# Nanobody variants against a RelE/ParE family toxin

The starting design is a 119-residue nanobody directed at a type II toxin-antitoxin system RelE/ParE family toxin from Jiella.

Target sequence: MKRIVWETKALREFDEALSYLAARNEQAALALEKRISDAIALLARNSIGRPTRSAGVRQKLVLRTSYCVHYRIVGSDLVVLDVRHQRRKDPVEGS

Starting nanobody: QVQLAETGGGLVQPGGARTLSCAASESISRIFSMGWYRQAPGKPRELVAEIRVSGRTKYGDSLKGRFTISRDNAANTVNLQMNNLAPEDTALYYCNAEKLAFAPPENYWGQGTQVTVSS

Predicted starting complex, target first:
């Protein structure tokens, strides 16, 4: 199992998203925190994410959250580069 | 491993003020949550204050708004401002850091600093 290491920006932005959600729906914020944490822990045991165009950068869409984790494996570390809401969805019209 | 060092404890008069400081061996910007807990003799350890990396704070119920937690990124410390201290605030105060990971979370504790409010 790899050690989970968060880049500073990734950790702060994730917690900012949790704080914003918690102000509106604490239960949803707890669920999001758990789902993202569980997904990252699974990646640390068995990296199942997909490669990206950036060398060494992998990604994993976290089911039921619309969030994607971008990460890199560096030796025994899983480095979380960002955790971002996937807003990109092409419209059926005009795509 | 995160090492935590508390400073600022000591003897305080009732009604007085004191600032506790917790220095961390790694950047606090990489630590999900830091906080202060306290334990008086014969009592369970209780939450005093917690601050997340985003700046969100949480306080123990018994503090009546007298305490303020803050982070100082330049000094790499988390500070606890304690005002209007009373004898019931006498306790060993511990710094805690939690790094976000799959269960169990990684938790680190300082050795504690004693605050004594003489009656």
């Amino acid at each position: 199992m790899k050690r989970i290491v968060w880049e500073t920006k990734a950790l702060r932005e994730f917690d900012e998203a949790l704080s914003y959600l918690a102000a509106r729906n604490e239960q949803a914020a707890l669920a999001l925190e758990k789902r993202i944490s569980d997904a990252i822990a699974l990646l640390a045991r068995n990296s199942i994410g997909r490669p990206t165009r950036s060398a060494g950068v992998r990604q994993k869409l976290v089911l039921r959250t619309s969030y994607c984790v971008h990460y890199r494996i560096v030796g025994s570390d899983l480095v979380v580069l960002d955790v971002r809401h996937q807003r990109r969805k092409d419209p059926v019209e005009g795509s | 491993q995160v090492q935590l060092a508390e400073t600022g404890g000591g003897l305080v008069q009732p009604g007085g003020a004191r600032t506790l400081s917790c220095a961390a061996s790694e950047s606090i910007s990489r630590i999900f949550s830091m906080g202060w807990y306290r334990q008086a003799p014969g009592k369970p350890r209780e939450l005093v204050a917690e601050i997340r990396v985003s700046g969100r704070t949480k306080y123990g119920d018994s503090l009546k708004g007298r305490f303020t937690i803050s982070r100082d990124n330049a000094a790499n410390t988390v500070n606890l401002q304690m005002n209007n201290l009373a004898p019931e605030d006498t306790a060993l105060y511990y710094c805690n850091a939690e790094k976000l990971a799959f269960a169990p979370p990684e938790n680190y504790w300082g050795q504690g600093t004693q605050v004594t409010v003489s009656s």

All structures and binding outcomes here are computed predictions, not measurements. Numbering is sequential along each chain and follows no antibody scheme.

The nanobody sits mainly on one target helix. Its CDR1 residue Phe32 rests against Leu11 and Asp15. In CDR2, Arg52 forms salt bridges with target Asp15 and Glu33, Val53 covers Leu11, Arg12 and Asp15, and Ser54 and Arg56 reach Ser19. In CDR3, Leu100 meets target Trp6 and Phe14, and Phe102 meets Ala41.

Each variant is compared with the template, the best design so far. All replacements are in the nanobody.

## 1. E98L

For E98L in CDR3, the predicted verdict is a large loss. Glu98 has no consistent target contact, yet the leucine variant cannot be placed reliably on the toxin. The contacts do not explain this result.

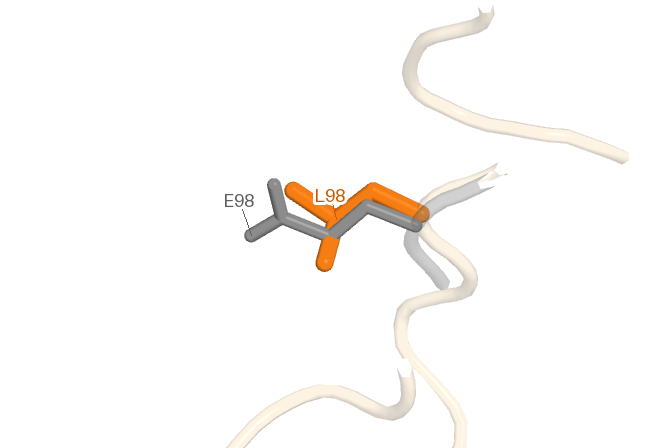
E98L, with no target residue near enough to draw; close-ups show old side chains in gray, new ones in orange and target residues in blue. These views use one predicted model apiece and draw its polar contacts as dashes; the discussion ignores those that don't recur across predictions.

## 2. R52H and A101L

With R52H in CDR2 and A101L in CDR3, the modelled hold on the target loosens sharply. No dependable pose emerges. Histidine is shorter than arginine and mostly uncharged, so it probably cannot bridge target Asp15 and Glu33. Ala101 only grazes target Ile4, but its replacement may also contribute.

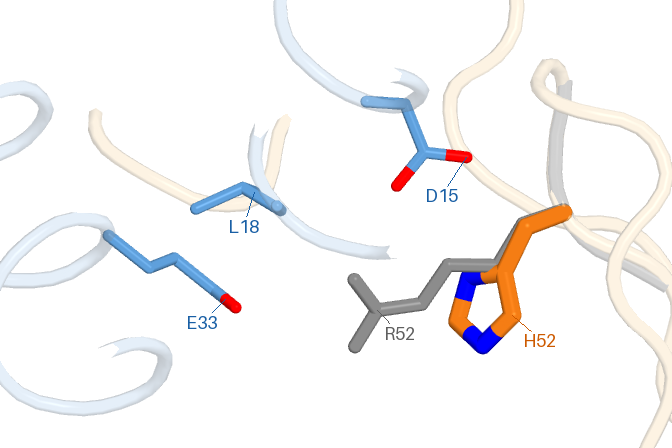
R52H, overlaid on the template's pose, with target Asp15, Leu18 and Glu33.

## 3. S29D and S54A

Introduced together, S29D in CDR1 and S54A in CDR2 are a large improvement for predicted binding. Ser29 only brushes target Thr8 and Leu11, whereas Asp29 lies against Thr8 and forms a salt bridge with Arg12, which Val53 stops packing against. Ala54 gives up the serine's side-chain hydrogen bonds to target Asp15 and Ser19, but keeps the backbone bond to Asp15 and contact with Glu16.

The new charge pair is a plausible cause, although neither replacement is tested alone. This variant becomes the template.

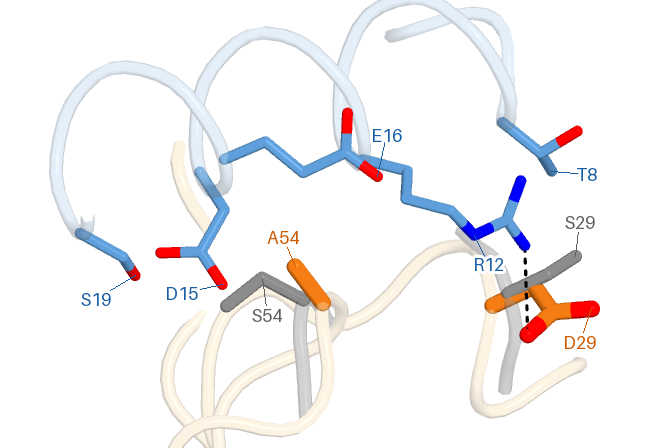
S29D and S54A with target Thr8, Arg12, Asp15, Glu16 and Ser19.

## 4. V53G

The computed verdict on V53G in CDR2 is a large loss. Val53 nestles against target Leu11 and Asp15, and the glycine variant has no reliable pose. Removing the side chain probably sacrifices a hydrophobic contact and makes the loop more flexible.

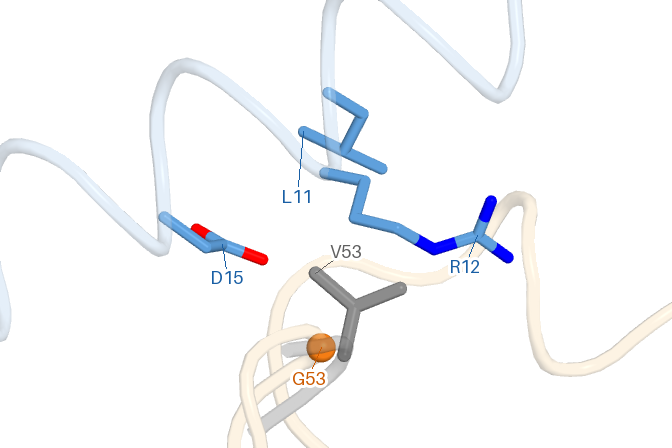
V53G with target Leu11, Arg12 and Asp15.

## 5. F102G

With F102G in CDR3, the predicted hold tightens. In the template, Phe102 leans on target Met1, while Gly102 only skims Ile4. Nanobody Glu106 gains a salt bridge with target Arg3, and Glu98 moves away from the like-charged Glu33, although Lys99 now approaches the positive Arg3.

Removing the ring may let CDR3 settle more comfortably along the target strand. The template now carries S29D, S54A and F102G.

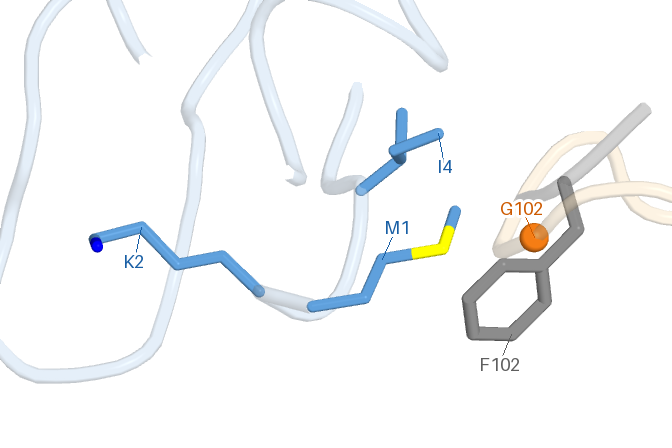
F102G with target Met1, Lys2 and Ile4.

## 6. A101M

In CDR3, A101M is a setback for predicted binding. Ala101 makes a backbone-to-backbone hydrogen bond with target Ile4, whereas Met101 lies against Arg3 instead. The Glu106 salt bridge to Arg3 disappears, and Glu98 returns toward target Glu33. The longer side chain may displace the loop.

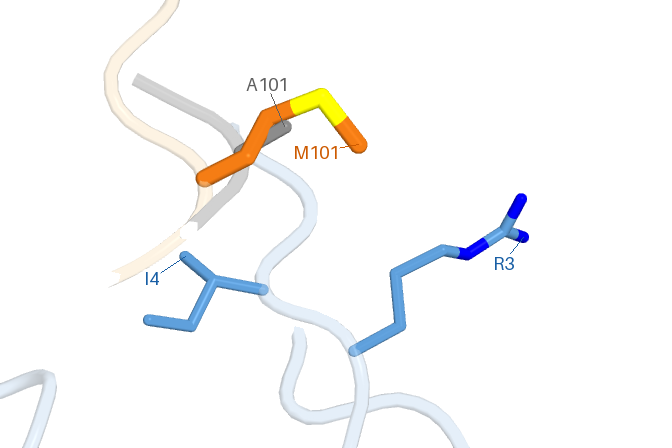
A101M with target Arg3 and Ile4.

## 7. R52Y and A101L

For R52Y with A101L, the modelled verdict is a loss. Tyr52 still touches target Asp15 but, being uncharged, forms neither of the arginine's salt bridges. Leu101 loses the backbone bond to target Ile4. A new salt bridge from nanobody Lys58 to target Glu26 evidently does not compensate, and the two replacements' effects cannot be separated.

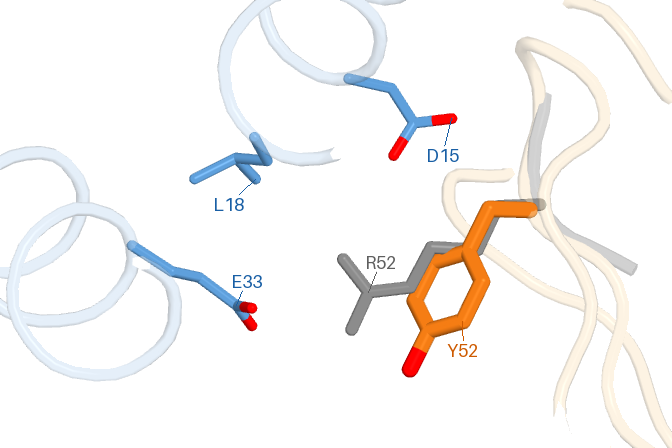
R52Y with target Asp15, Leu18 and Glu33.

## 8. A101N

With A101N, the computed hold is essentially unchanged, and the template keeps alanine. Asn101 makes only slight contact with target Ile4. Its backbone bond and the Glu106 salt bridge are lost, while Leu100 gains contact with target Leu11. Those two polar links therefore seem dispensable, and their loss alone is unlikely to explain the methionine result.

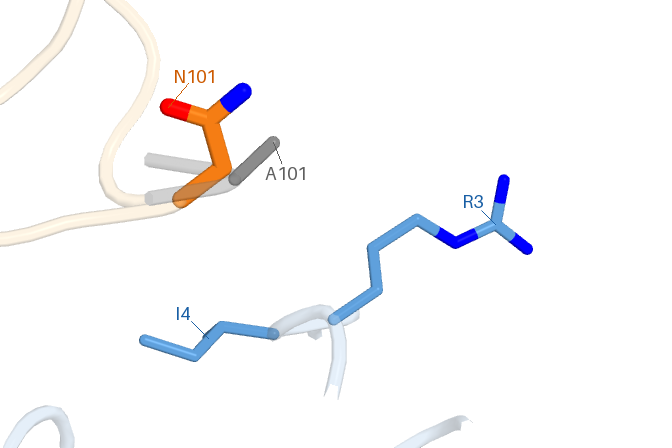
A101N with target Arg3 and Ile4.

## 9. R52S

Introduced alone, R52S is a major setback for predicted binding. Ser52 hydrogen-bonds to target Asp15, but both salt bridges vanish, and nanobody Phe32 loses contact with target Phe14 and Glu33. This variant isolates position 52 and suggests that the acidic pair needs a long, positively charged partner.

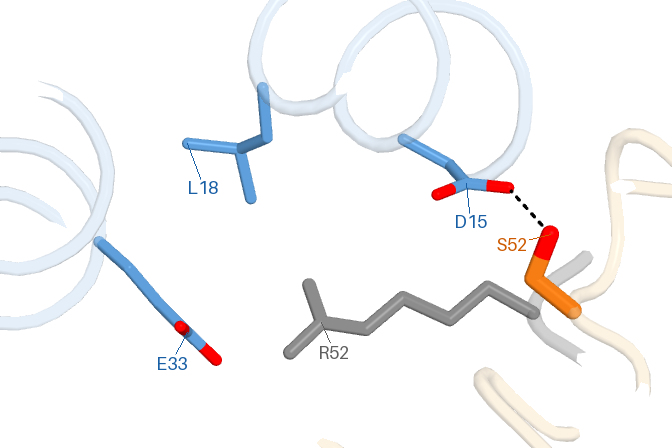
R52S with target Asp15, Leu18 and Glu33.

## 10. D29I

The predicted verdict on D29I in CDR1 is a large loss. The variant finds no convincing pose. Isoleucine cannot reproduce the salt bridge to target Arg12, and its hydrophobic side chain probably suits the polar surface around Thr8 poorly.

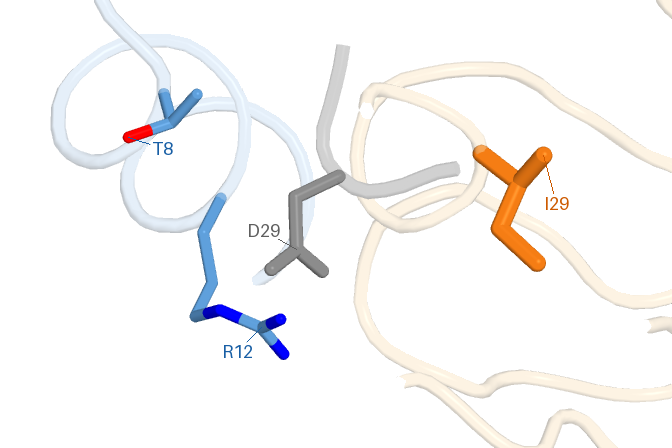
D29I, overlaid on the template's pose, with target Thr8 and Arg12.

## 11. F32W and E106F

With F32W in CDR1 and E106F in CDR3, the modelled hold loosens. Trp32 keeps the phenylalanine's contacts with target Leu11, Phe14, Asp15, Leu18 and Glu33, and adds a hydrogen bond to Glu33. Phe106 loses the salt bridge to target Arg3 and finds no lasting partner. Since A101N sheds that bridge without apparent cost, neither replacement can be singled out.

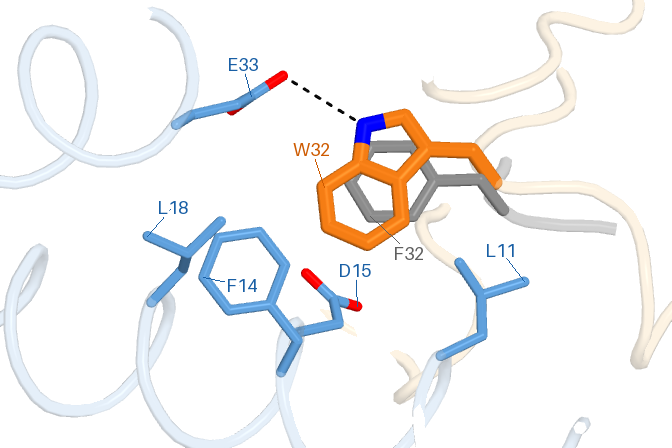
F32W with target Leu11, Phe14, Asp15, Leu18 and Glu33.

## 12. V53R

In CDR2, V53R is a severe setback for predicted binding. Val53 fits against target Leu11 and Asp15, with a backbone hydrogen bond to Arg12. The arginine variant cannot be positioned with confidence, probably because it crowds the helix and brings a positive charge beside Arg12.

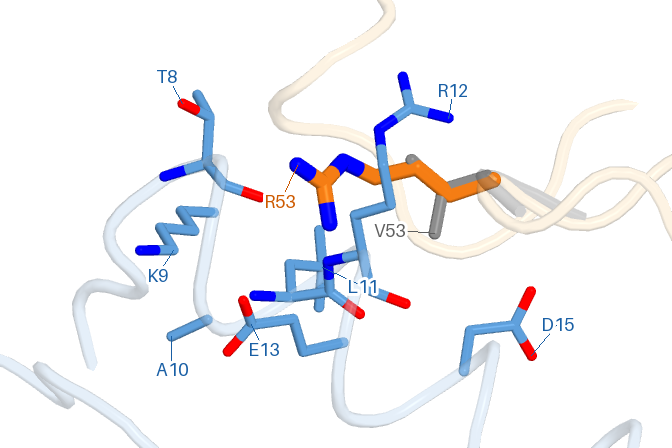
V53R, overlaid on the template's pose, with target residues Thr8 through Glu13 and Asp15.

## 13. V53L and R56N

For V53L with R56N, both in CDR2, the computed verdict is a large loss. Leu53 still meets target Leu11 and Asp15, but its backbone bond shifts from Arg12 to Asp15. Asn56 keeps contact with target Ser19 and adds a hydrogen bond to it. Meanwhile, Arg52 no longer packs against Asp15, and Phe32 leaves target Phe14. The loop may be seated less well, through either replacement or both.

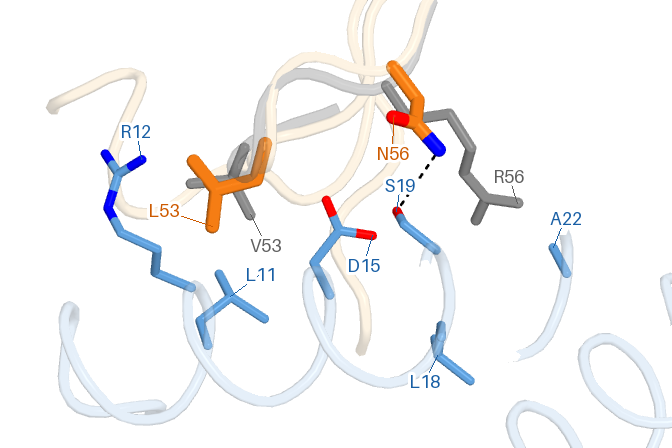
V53L and R56N with target Leu11, Arg12, Asp15, Leu18, Ser19 and Ala22.

## 14. F32I

With F32I in CDR1, the predicted hold is about the same, and the template keeps phenylalanine. Ile32 retains only target Leu11 from the ring's broad footprint, and the CDR3 links to target Ile4 and Arg3 also lapse. The contacts do not explain this tolerance, but an aromatic ring appears optional here.

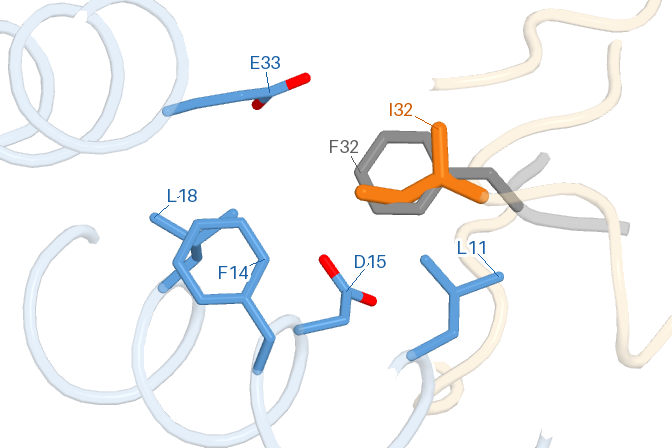
F32I with target Leu11, Phe14, Asp15, Leu18 and Glu33.

## 15. D29Y

Introduced into the template, D29Y is a major setback for modelled binding. Tyr29 makes no stable target contact, forfeiting both Thr8 and the salt bridge to Arg12. Together with the isoleucine result, this suggests that bulky, uncharged side chains fit this position poorly.

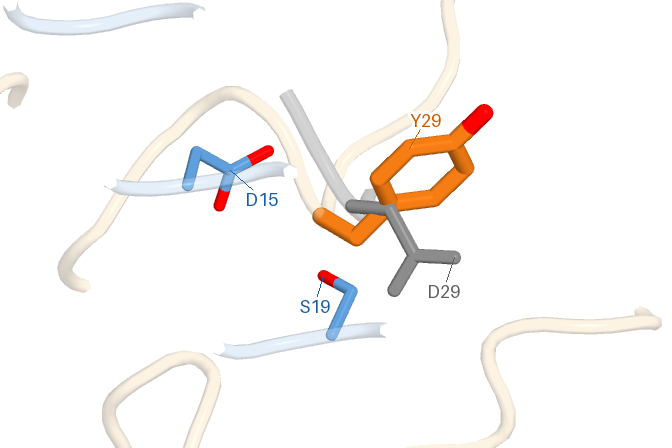
D29Y, with the template overlaid on the new pose, and target Asp15 and Ser19.

## 16. D29S and A101M

For D29S with A101M, the predicted verdict is a loss. Restored Ser29 merely brushes target Thr8 and Leu11, without a salt bridge to Arg12, and Met101 lacks the backbone bond to target Ile4. A101M is already unfavorable alone, so the cost of serine remains uncertain.

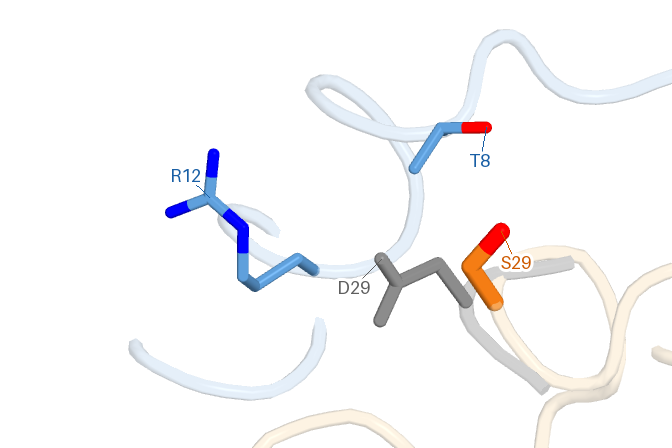
D29S with target Thr8 and Arg12.

## The final design and the target's preferences

The best design carries S29D, S54A and F102G. It is predicted to bind far better than the starting nanobody, with a confidently modelled interface.

Final nanobody: QVQLAETGGGLVQPGGARTLSCAASESIDRIFSMGWYRQAPGKPRELVAEIRVAGRTKYGDSLKGRFTISRDNAANTVNLQMNNLAPEDTALYYCNAEKLAGAPPENYWGQGTQVTVSS

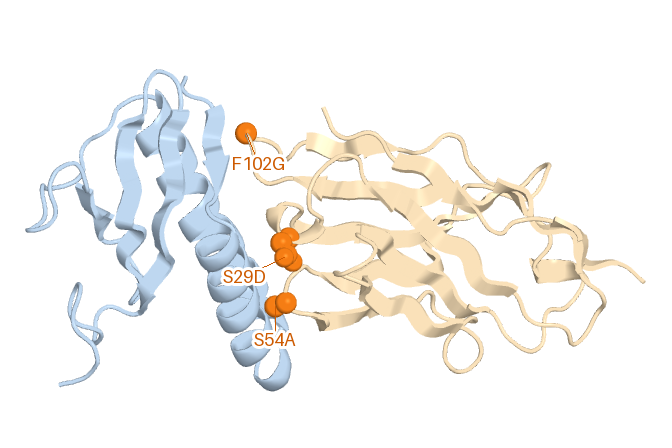
The final complex, with the target in pale blue, the nanobody in pale orange and side chains that differ from the start as orange spheres.

The predictions favor complementary charges around the target helix: aspartate at nanobody position 29 for target Arg12, and arginine at 52 for target Asp15 and Glu33. They also favor a compact valine at 53 against target Leu11. Alanine at 54 is compatible with this arrangement, though its own contribution is unresolved. Phe32 and Leu100 cover the target's hydrophobic patch around Phe14, although isoleucine is tolerated at 32 and position 100 is untested.

Along the target strand, the predictions favor glycine over phenylalanine at 102, and alanine or asparagine over methionine at 101. They argue against bulky uncharged residues at 29, removing the charge at 52, glycine or arginine at 53, and leucine in place of Glu98, even though that glutamate makes no steady contact with the target.